A binder for the Activator of Hsp90 ATPase homologue 1/2-like C-terminal domain-containing protein from Verrucomicrobiota faces a chemically mixed surface. Helices, strands and loops bring aromatic rings and aliphatic side chains together with histidines, charged groups and exposed backbone. The problem is to cover the oily parts without cutting polar groups off from both water and a partner.

The target sequence: MSQTQDHSTEIISTRLFAASRDRIFAAFSDPRQLAQWWGPKGFTNTFDEFDFRPGGDWKFTMHGPDGKDYANHTRFIEIVPAERIVYEHVAPHFHMTITLADAGTGTHMTWCMQFPTAEMCENFKPICVPANEENFDRLEAFLG

The starting design, a helical minibinder of 63 residues: NYLVELTFDFLDMMLVLLIRKNKEDAKAEGSKKIKKRLEEMAERAKEKLAELRQANKEYRASQ

A model of the two together, with the target as the first chain:
Amino acid sequence: MSQTQDHSTEIISTRLFAASRDRIFAAFSDPRQLAQWWGPKGFTNTFDEFDFRPGGDWKFTMHGPDGKDYANHTRFIEIVPAERIVYEHVAPHFHMTITLADAGTGTHMTWCMQFPTAEMCENFKPICVPANEENFDRLEAFLG
Amino acid sequence: NYLVELTFDFLDMMLVLLIRKNKEDAKAEGSKKIKKRLEEMAERAKEKLAELRQANKEYRASQ
Repeated sequence: MSQTQDHSTEIISTRLFAASRDRIFAAFSDPRQLAQWWGPKGFTNTFDEFDFRPGGDWKFTMHGPDGKDYANHTRFIEIVPAERIVYEHVAPHFHMTITLADAGTGTHMTWCMQFPTAEMCENFKPICVPANEENFDRLEAFLG
Repeated sequence: NYLVELTFDFLDMMLVLLIRKNKEDAKAEGSKKIKKRLEEMAERAKEKLAELRQANKEYRASQ
């Protein structure tokens, strides 16, 4: 048996949302919306830069439930309205591909996190899988 | 070093999430083996972060 693909370097999370692709895309593209739902349960955000276009920087501070702050920097690579957002996490390096596909009147959203090595992916998977589910819960609640 | 600081902030955030998961699993009460395994993972992650921070500090001191 051969697994010659590098699926071992990806974390894939998907969920069916009742909202349309356009509504979900607005929740990403509007920083006032994005700041309300981005992150795992209990985290809030302050955006220092949010340049939502290919090559644009998204720099933000996540405020944890522990009272500590965590600096984050991503850079957008590709933005296809209502279809796809691709960004790189600057450090540690990984790519995120967010896809939105019609599912009747709702949307099938997929997040694919792609890591440089299988070891990094395996180390983060037990943490990122439940964190992504929490983030999806927050988006569903925001869309309300 | 900006990239190093971003990396440690991310890893510290991952550790917070791991610790929270351990607490939630312990509350489930059917999960003693799971709790012990998650605590071992959190302890190993703390040790690795401390090693990386020390190595970075020594590298910068050698410049």

All structures and binding effects here are computed, and none has been checked by experiment. Each design is made from, and compared with, the best so far, called the parent. Edits are always to the binder.

What happens with E47K and N56H, at two positions on the binder's second helix that have no consistent contact with the target?

Result: The pair is predicted to improve binding, and this design becomes the parent. Neither new residue settles against the target, and binder L6 loses its contact with target V90. The contacts don't explain the gain, and neither edit can be credited alone.

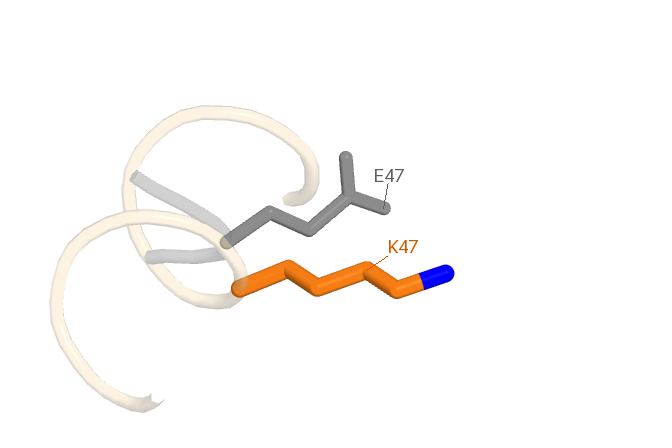
E47K, with the old side chain gray and the new one orange; target residues, blue in close-ups, are too distant to appear here. Each close-up shows one of several predicted models, with close polar atoms joined by dashes; the discussion ignores those that don't recur across predictions.

What does L6F do, replacing a first-helix leucine that rests against target A71, N72, H73 and A91?

Result: The edit is predicted to impair binding and is dropped. Phenylalanine touches only target A71 and H73, and binder Y2 loses its hydrogen bond to that histidine. The rigid ring probably fits less well and disturbs its neighbor.

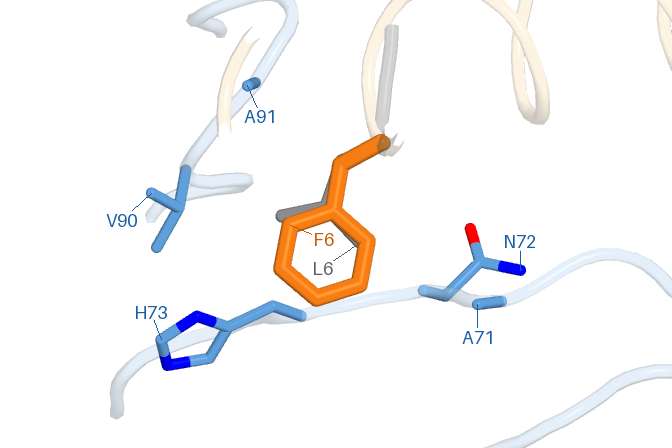
L6F beside target A71, N72, H73, V90 and A91.

Binder R20 lies against target K41, hydrogen-bonds to its backbone and forms a salt bridge with target E134. How does R20V fare?

Result: It is predicted to impair binding severely, so arginine stays. The binder can no longer be placed reliably on the target. A likely reason is that valine has neither the reach nor the charged, hydrogen-bonding tip of arginine.

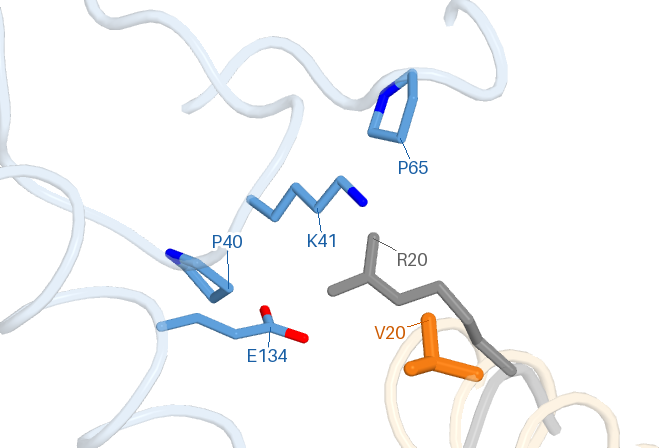
R20V overlaid on the parent's pose, with target P40, K41, P65 and E134.

What about D9Y, where the aspartate touches target Y70 and hydrogen-bonds to the backbone of target A71?

Result: Predicted binding is about the same, and the parent stands. Tyrosine leans on both residues without the hydrogen bond, while binder L6 regains target V90. Extra packing may offset the lost bond.

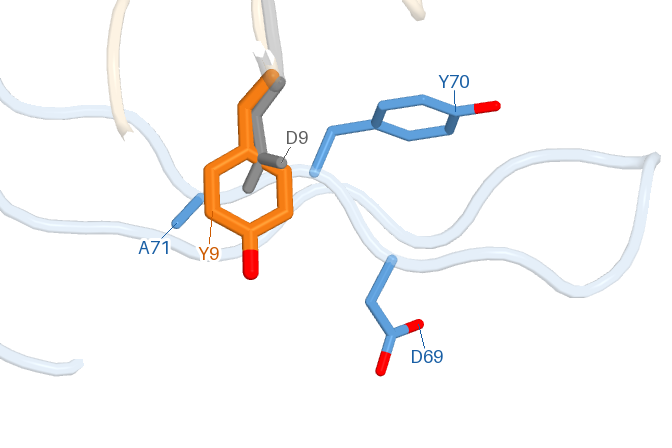
D9Y near target D69, Y70 and A71.

How does Y2L affect the design, given that this tyrosine hydrogen-bonds to target H73?

Result: Leucine is predicted to impair binding and is not kept. It finds no lasting partner, and binder L6 loses touch with target A91. The tyrosine's bond may help hold this end of the helix in place.

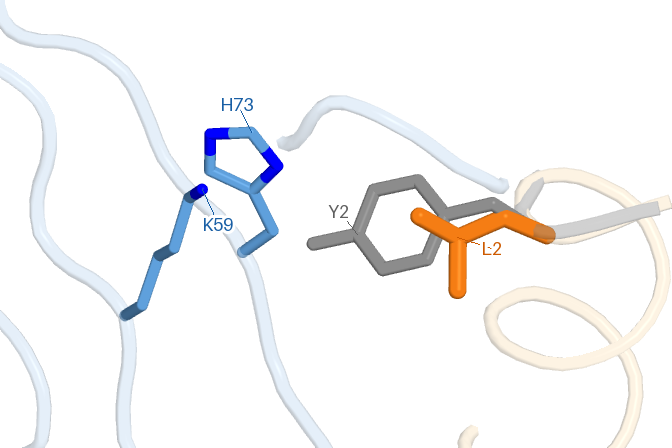
Y2L with target K59 and H73.

What if D9Y and R20L come together, replacing the aspartate at target Y70 and A71 and the arginine at target K41 and E134?

Result: The combination is predicted to impair binding greatly and is discarded. No dependable bound arrangement emerges. Since D9Y alone changes little, the missing arginine is the likelier cause.

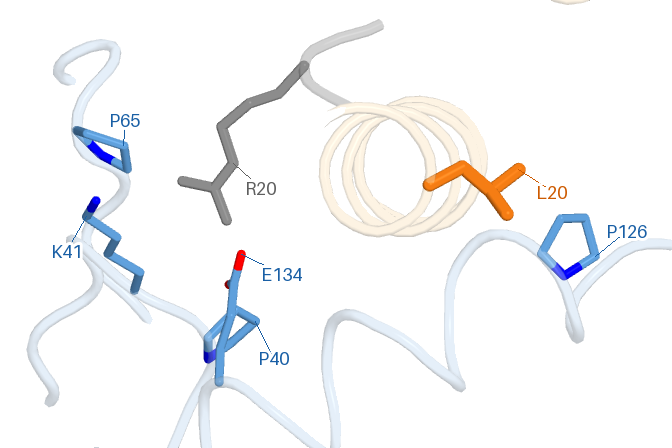
R20L overlaid on the parent's pose, near target P40, K41, P65 and E134.

Binder M14 sits against F124 and I127 on a target helix. What follows from M14T?

Result: The swap is predicted to impair binding, so methionine remains. Threonine touches the same residues, but being shorter and more polar, it may cover them less well.

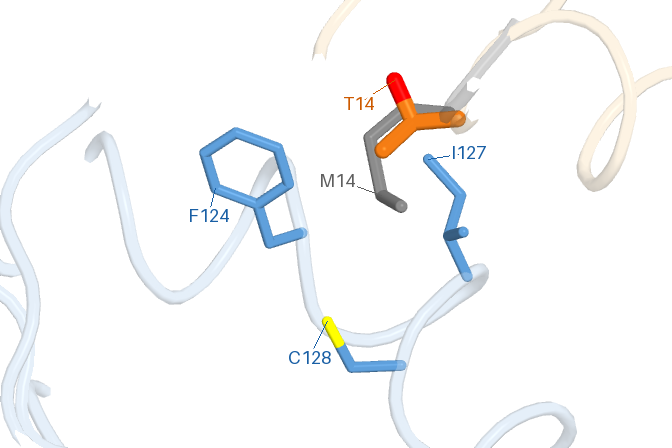
M14T facing target F124, I127 and C128.

What is the effect of A61E, near the end of the second helix, where alanine has no regular target partner?

Result: Modelled binding hardly moves, and the edit is left behind. Glutamate finds no partner either and presumably stays in water.

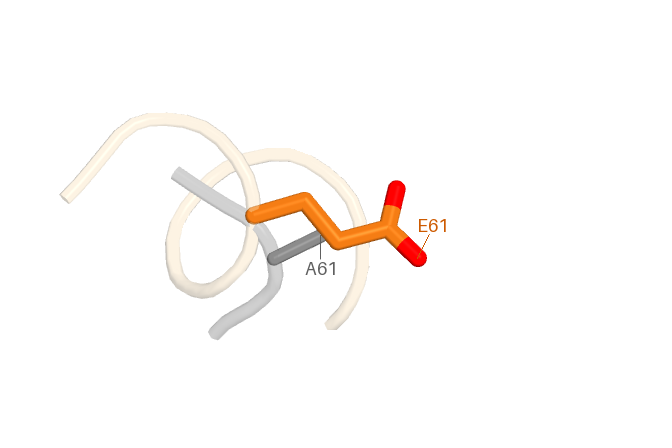
A61E, with the parent overlaid on the new pose and no target residue close enough to show.

Binder K21 rests on target P130. Where does K21I lead?

Result: Binding is predicted to stay about level, and the parent is retained. Isoleucine touches target I127 as well as P130, while binder R20 now sits near the like charge of target K41. These effects may cancel.

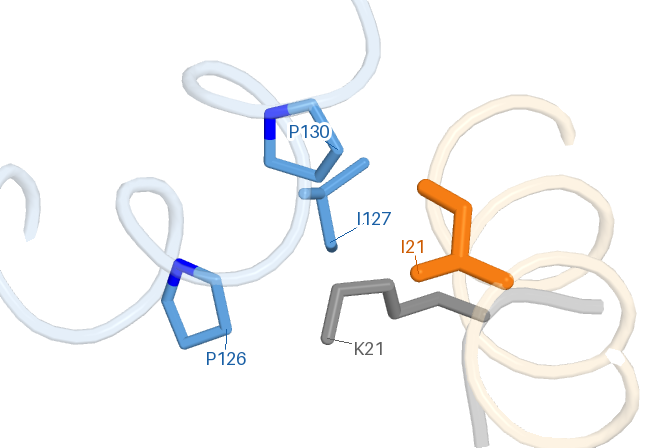
K21I alongside target P126, I127 and P130.

What comes of L17E, at a leucine nestled among target P40, F43 and I127?

Result: This edit is predicted to impair binding sharply and is rejected. The binder's position becomes uncertain, probably because burying a charge among nonpolar residues costs its water shell and offers no partner in return.

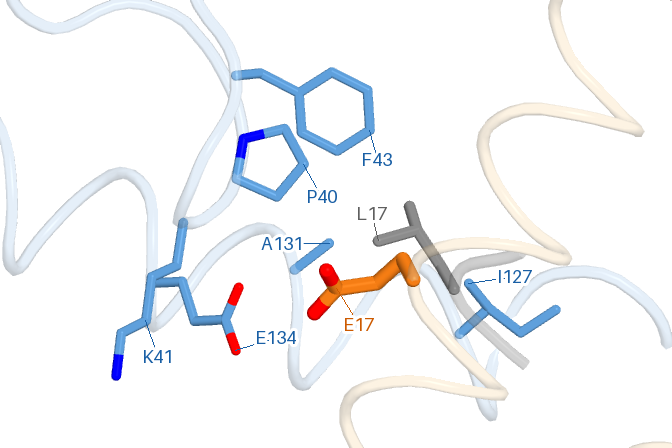
L17E amid target P40, K41, F43, I127, A131 and E134.

How does L3I play out, moving the branch point of a side chain that touches target A91?

Result: Expected binding is essentially unchanged, so leucine stays. Isoleucine only grazes target V90 and A91, and binder L6 picks up target V90. Close packing at position 3 seems to matter little.

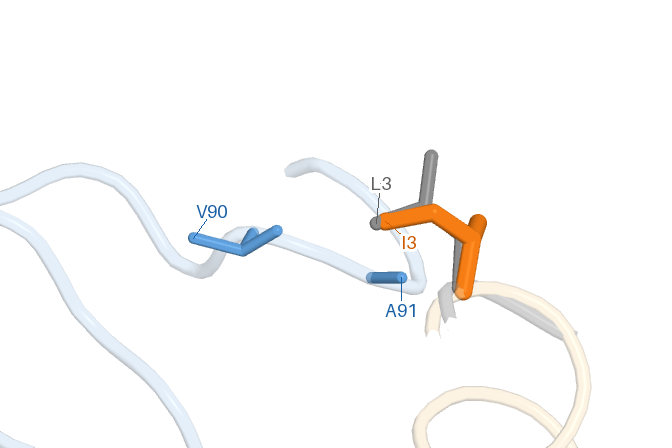
L3I next to target V90 and A91.

What does M14Y do, putting a ring where methionine meets target F124 and I127?

Result: Tyrosine is predicted to impair binding and is set aside. It keeps both contacts and adds a hydrogen bond to the backbone of target N123, while binder L6 reaches target V90. With both a smaller and a larger replacement falling short, methionine's flexible, nonpolar chain may simply fit best.

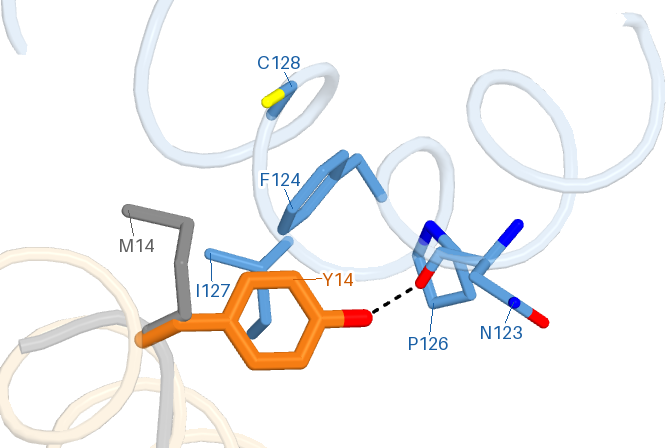
M14Y with target N123, F124, P126, I127 and C128.

And K21V, in place of the lysine lying on target P130?

Result: It is predicted to impair binding, and lysine is kept. Valine merely brushes target P126 and P130, although binder L6 and L38 gain contacts with target V90 and F124, respectively. Lysine and isoleucine are both longer, so reach may count for more than charge here.

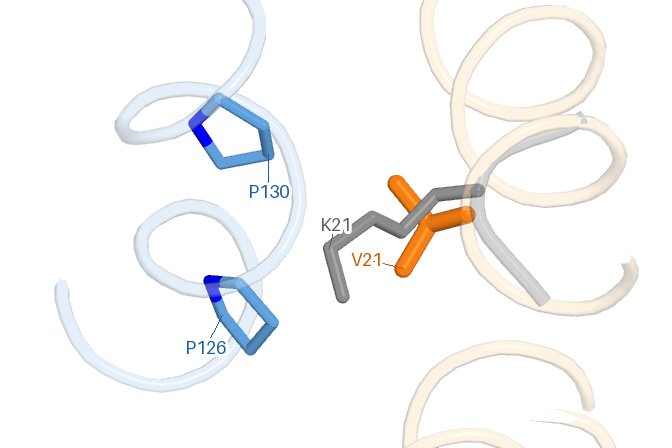
K21V near target P126 and P130.

What happens when L3E puts a charge where leucine touches target A91?

Result: There is little predicted change in binding, and the parent carries on. Glutamate lies against target V90 and A91, and binder L6 also meets that valine. The position may be exposed enough for the charge to remain in water.

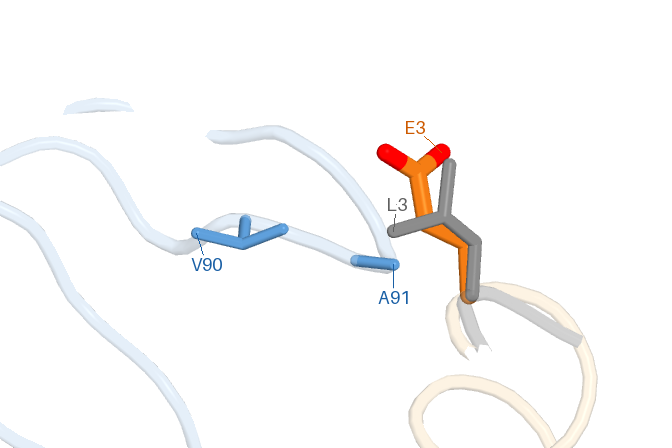
L3E beside target V90 and A91.

How do R20Y and K21R act together, replacing the arginine bonded to target K41 and E134 and the lysine on target P130?

Result: They are predicted to impair binding, and neither is adopted. Binder Y20 meets target G42 and P65, while binder R21 keeps target P130 and takes over the salt bridge to target E134. Binder V16 gains target P65 and D66, and binder E24 no longer sits near the like charge of target E134. The relocated bridge might soften the loss of R20, but the edits' effects can't be separated.

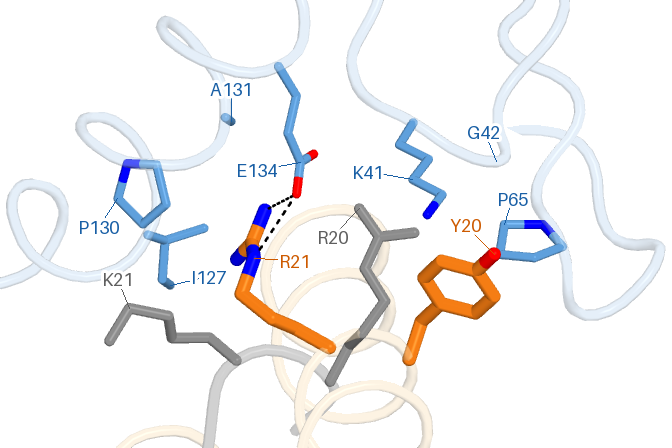
R20Y and K21R with target K41, G42, P65, P130 and E134.

Binder F10 is surrounded by target H89, P92, F94 and F124. What does F10N bring?

Result: Asparagine is predicted to improve binding greatly, giving a new parent. It hydrogen-bonds to target H89 and the backbone of target A71 and A91, and still touches target P92. Binder D12 gains a hydrogen bond to target Y70 and binder R53 reaches target K68, while binder L3, T7 and L11 lose their contacts. Satisfying the pocket's polar groups apparently outweighs the lost packing.

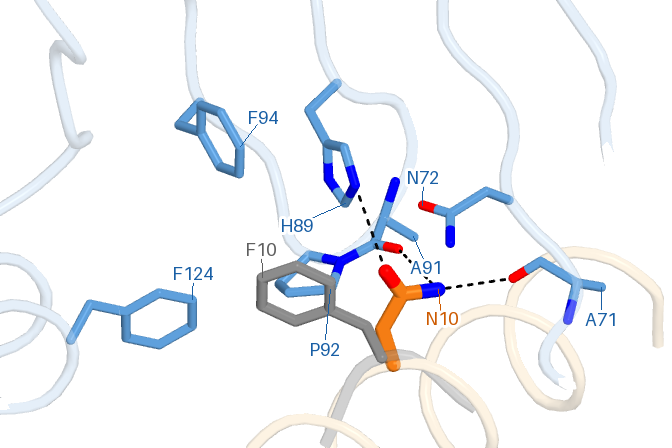
F10N among target A71, H89, A91, P92, F94 and F124.

What about N10W, replacing the asparagine that bonds to target A71, H89 and A91 and touches target P92?

Result: Tryptophan is predicted to improve binding further and is kept. It gives up those hydrogen bonds and presses against target H89, P92, F94 and F124. Binder L3, T7 and L11 recover target A91, P92 and F124, respectively. Phenylalanine has the same partners, so these alone don't explain the order; perhaps it underfills the pocket while offering none of asparagine's bonds.

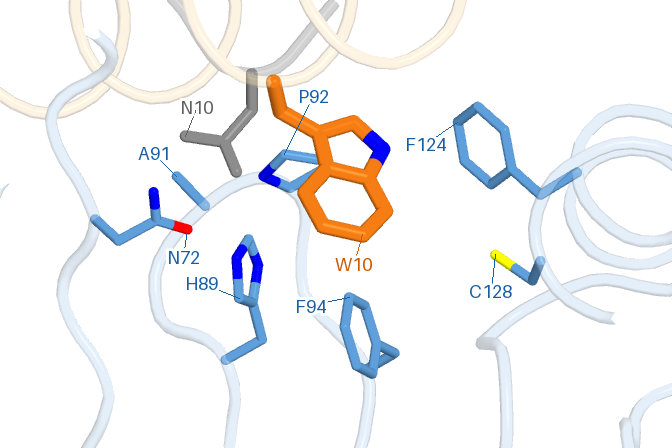
N10W among target H89, P92, F94, F124 and C128.

The best design overall carries N10W (F10W relative to the start), E47K and N56H, and is predicted to bind far better than the starting design: NYLVELTFDWLDMMLVLLIRKNKEDAKAEGSKKIKKRLEEMAERAKKKLAELRQAHKEYRASQ

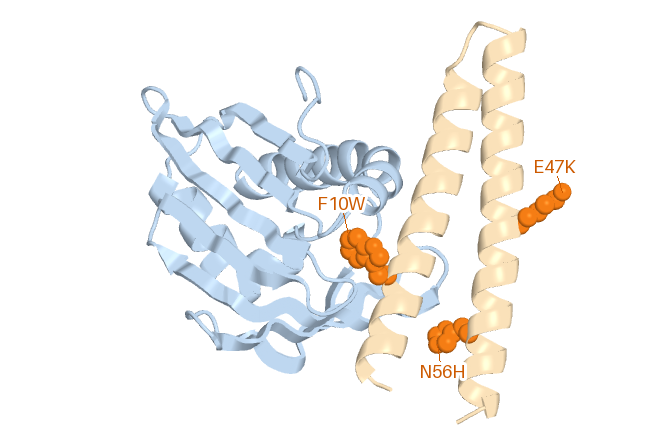
The final complex, with the target pale blue, the binder pale orange and side chains that differ from the start as orange spheres.

The predictions favor a binder whose first helix lays a nonpolar stripe across this site. Tryptophan is preferred at position 10, followed by hydrogen-bonding asparagine, then phenylalanine. Methionine at 14 suits target F124 and I127, and leucine at 17 suits target P40, F43 and I127. Binder M13 and L18 extend the stripe, though their contributions are untested.

Polar links are favored at both ends: tyrosine at 2 for target H73, with leucine nearby at 6, and arginine at 20 for target E134 and the backbone of target K41. Position 21 appears to need enough length to rest on target P130, while 3, 9 and 61 tolerate the replacements tried. K47 and H56 are favored as a pair, for reasons that remain unclear.

The predictions argue most strongly against an acidic residue at 17 or an aliphatic substitute for the arginine at 20. They also discourage leucine at 2, phenylalanine at 6, threonine or tyrosine at 14, and valine at 21.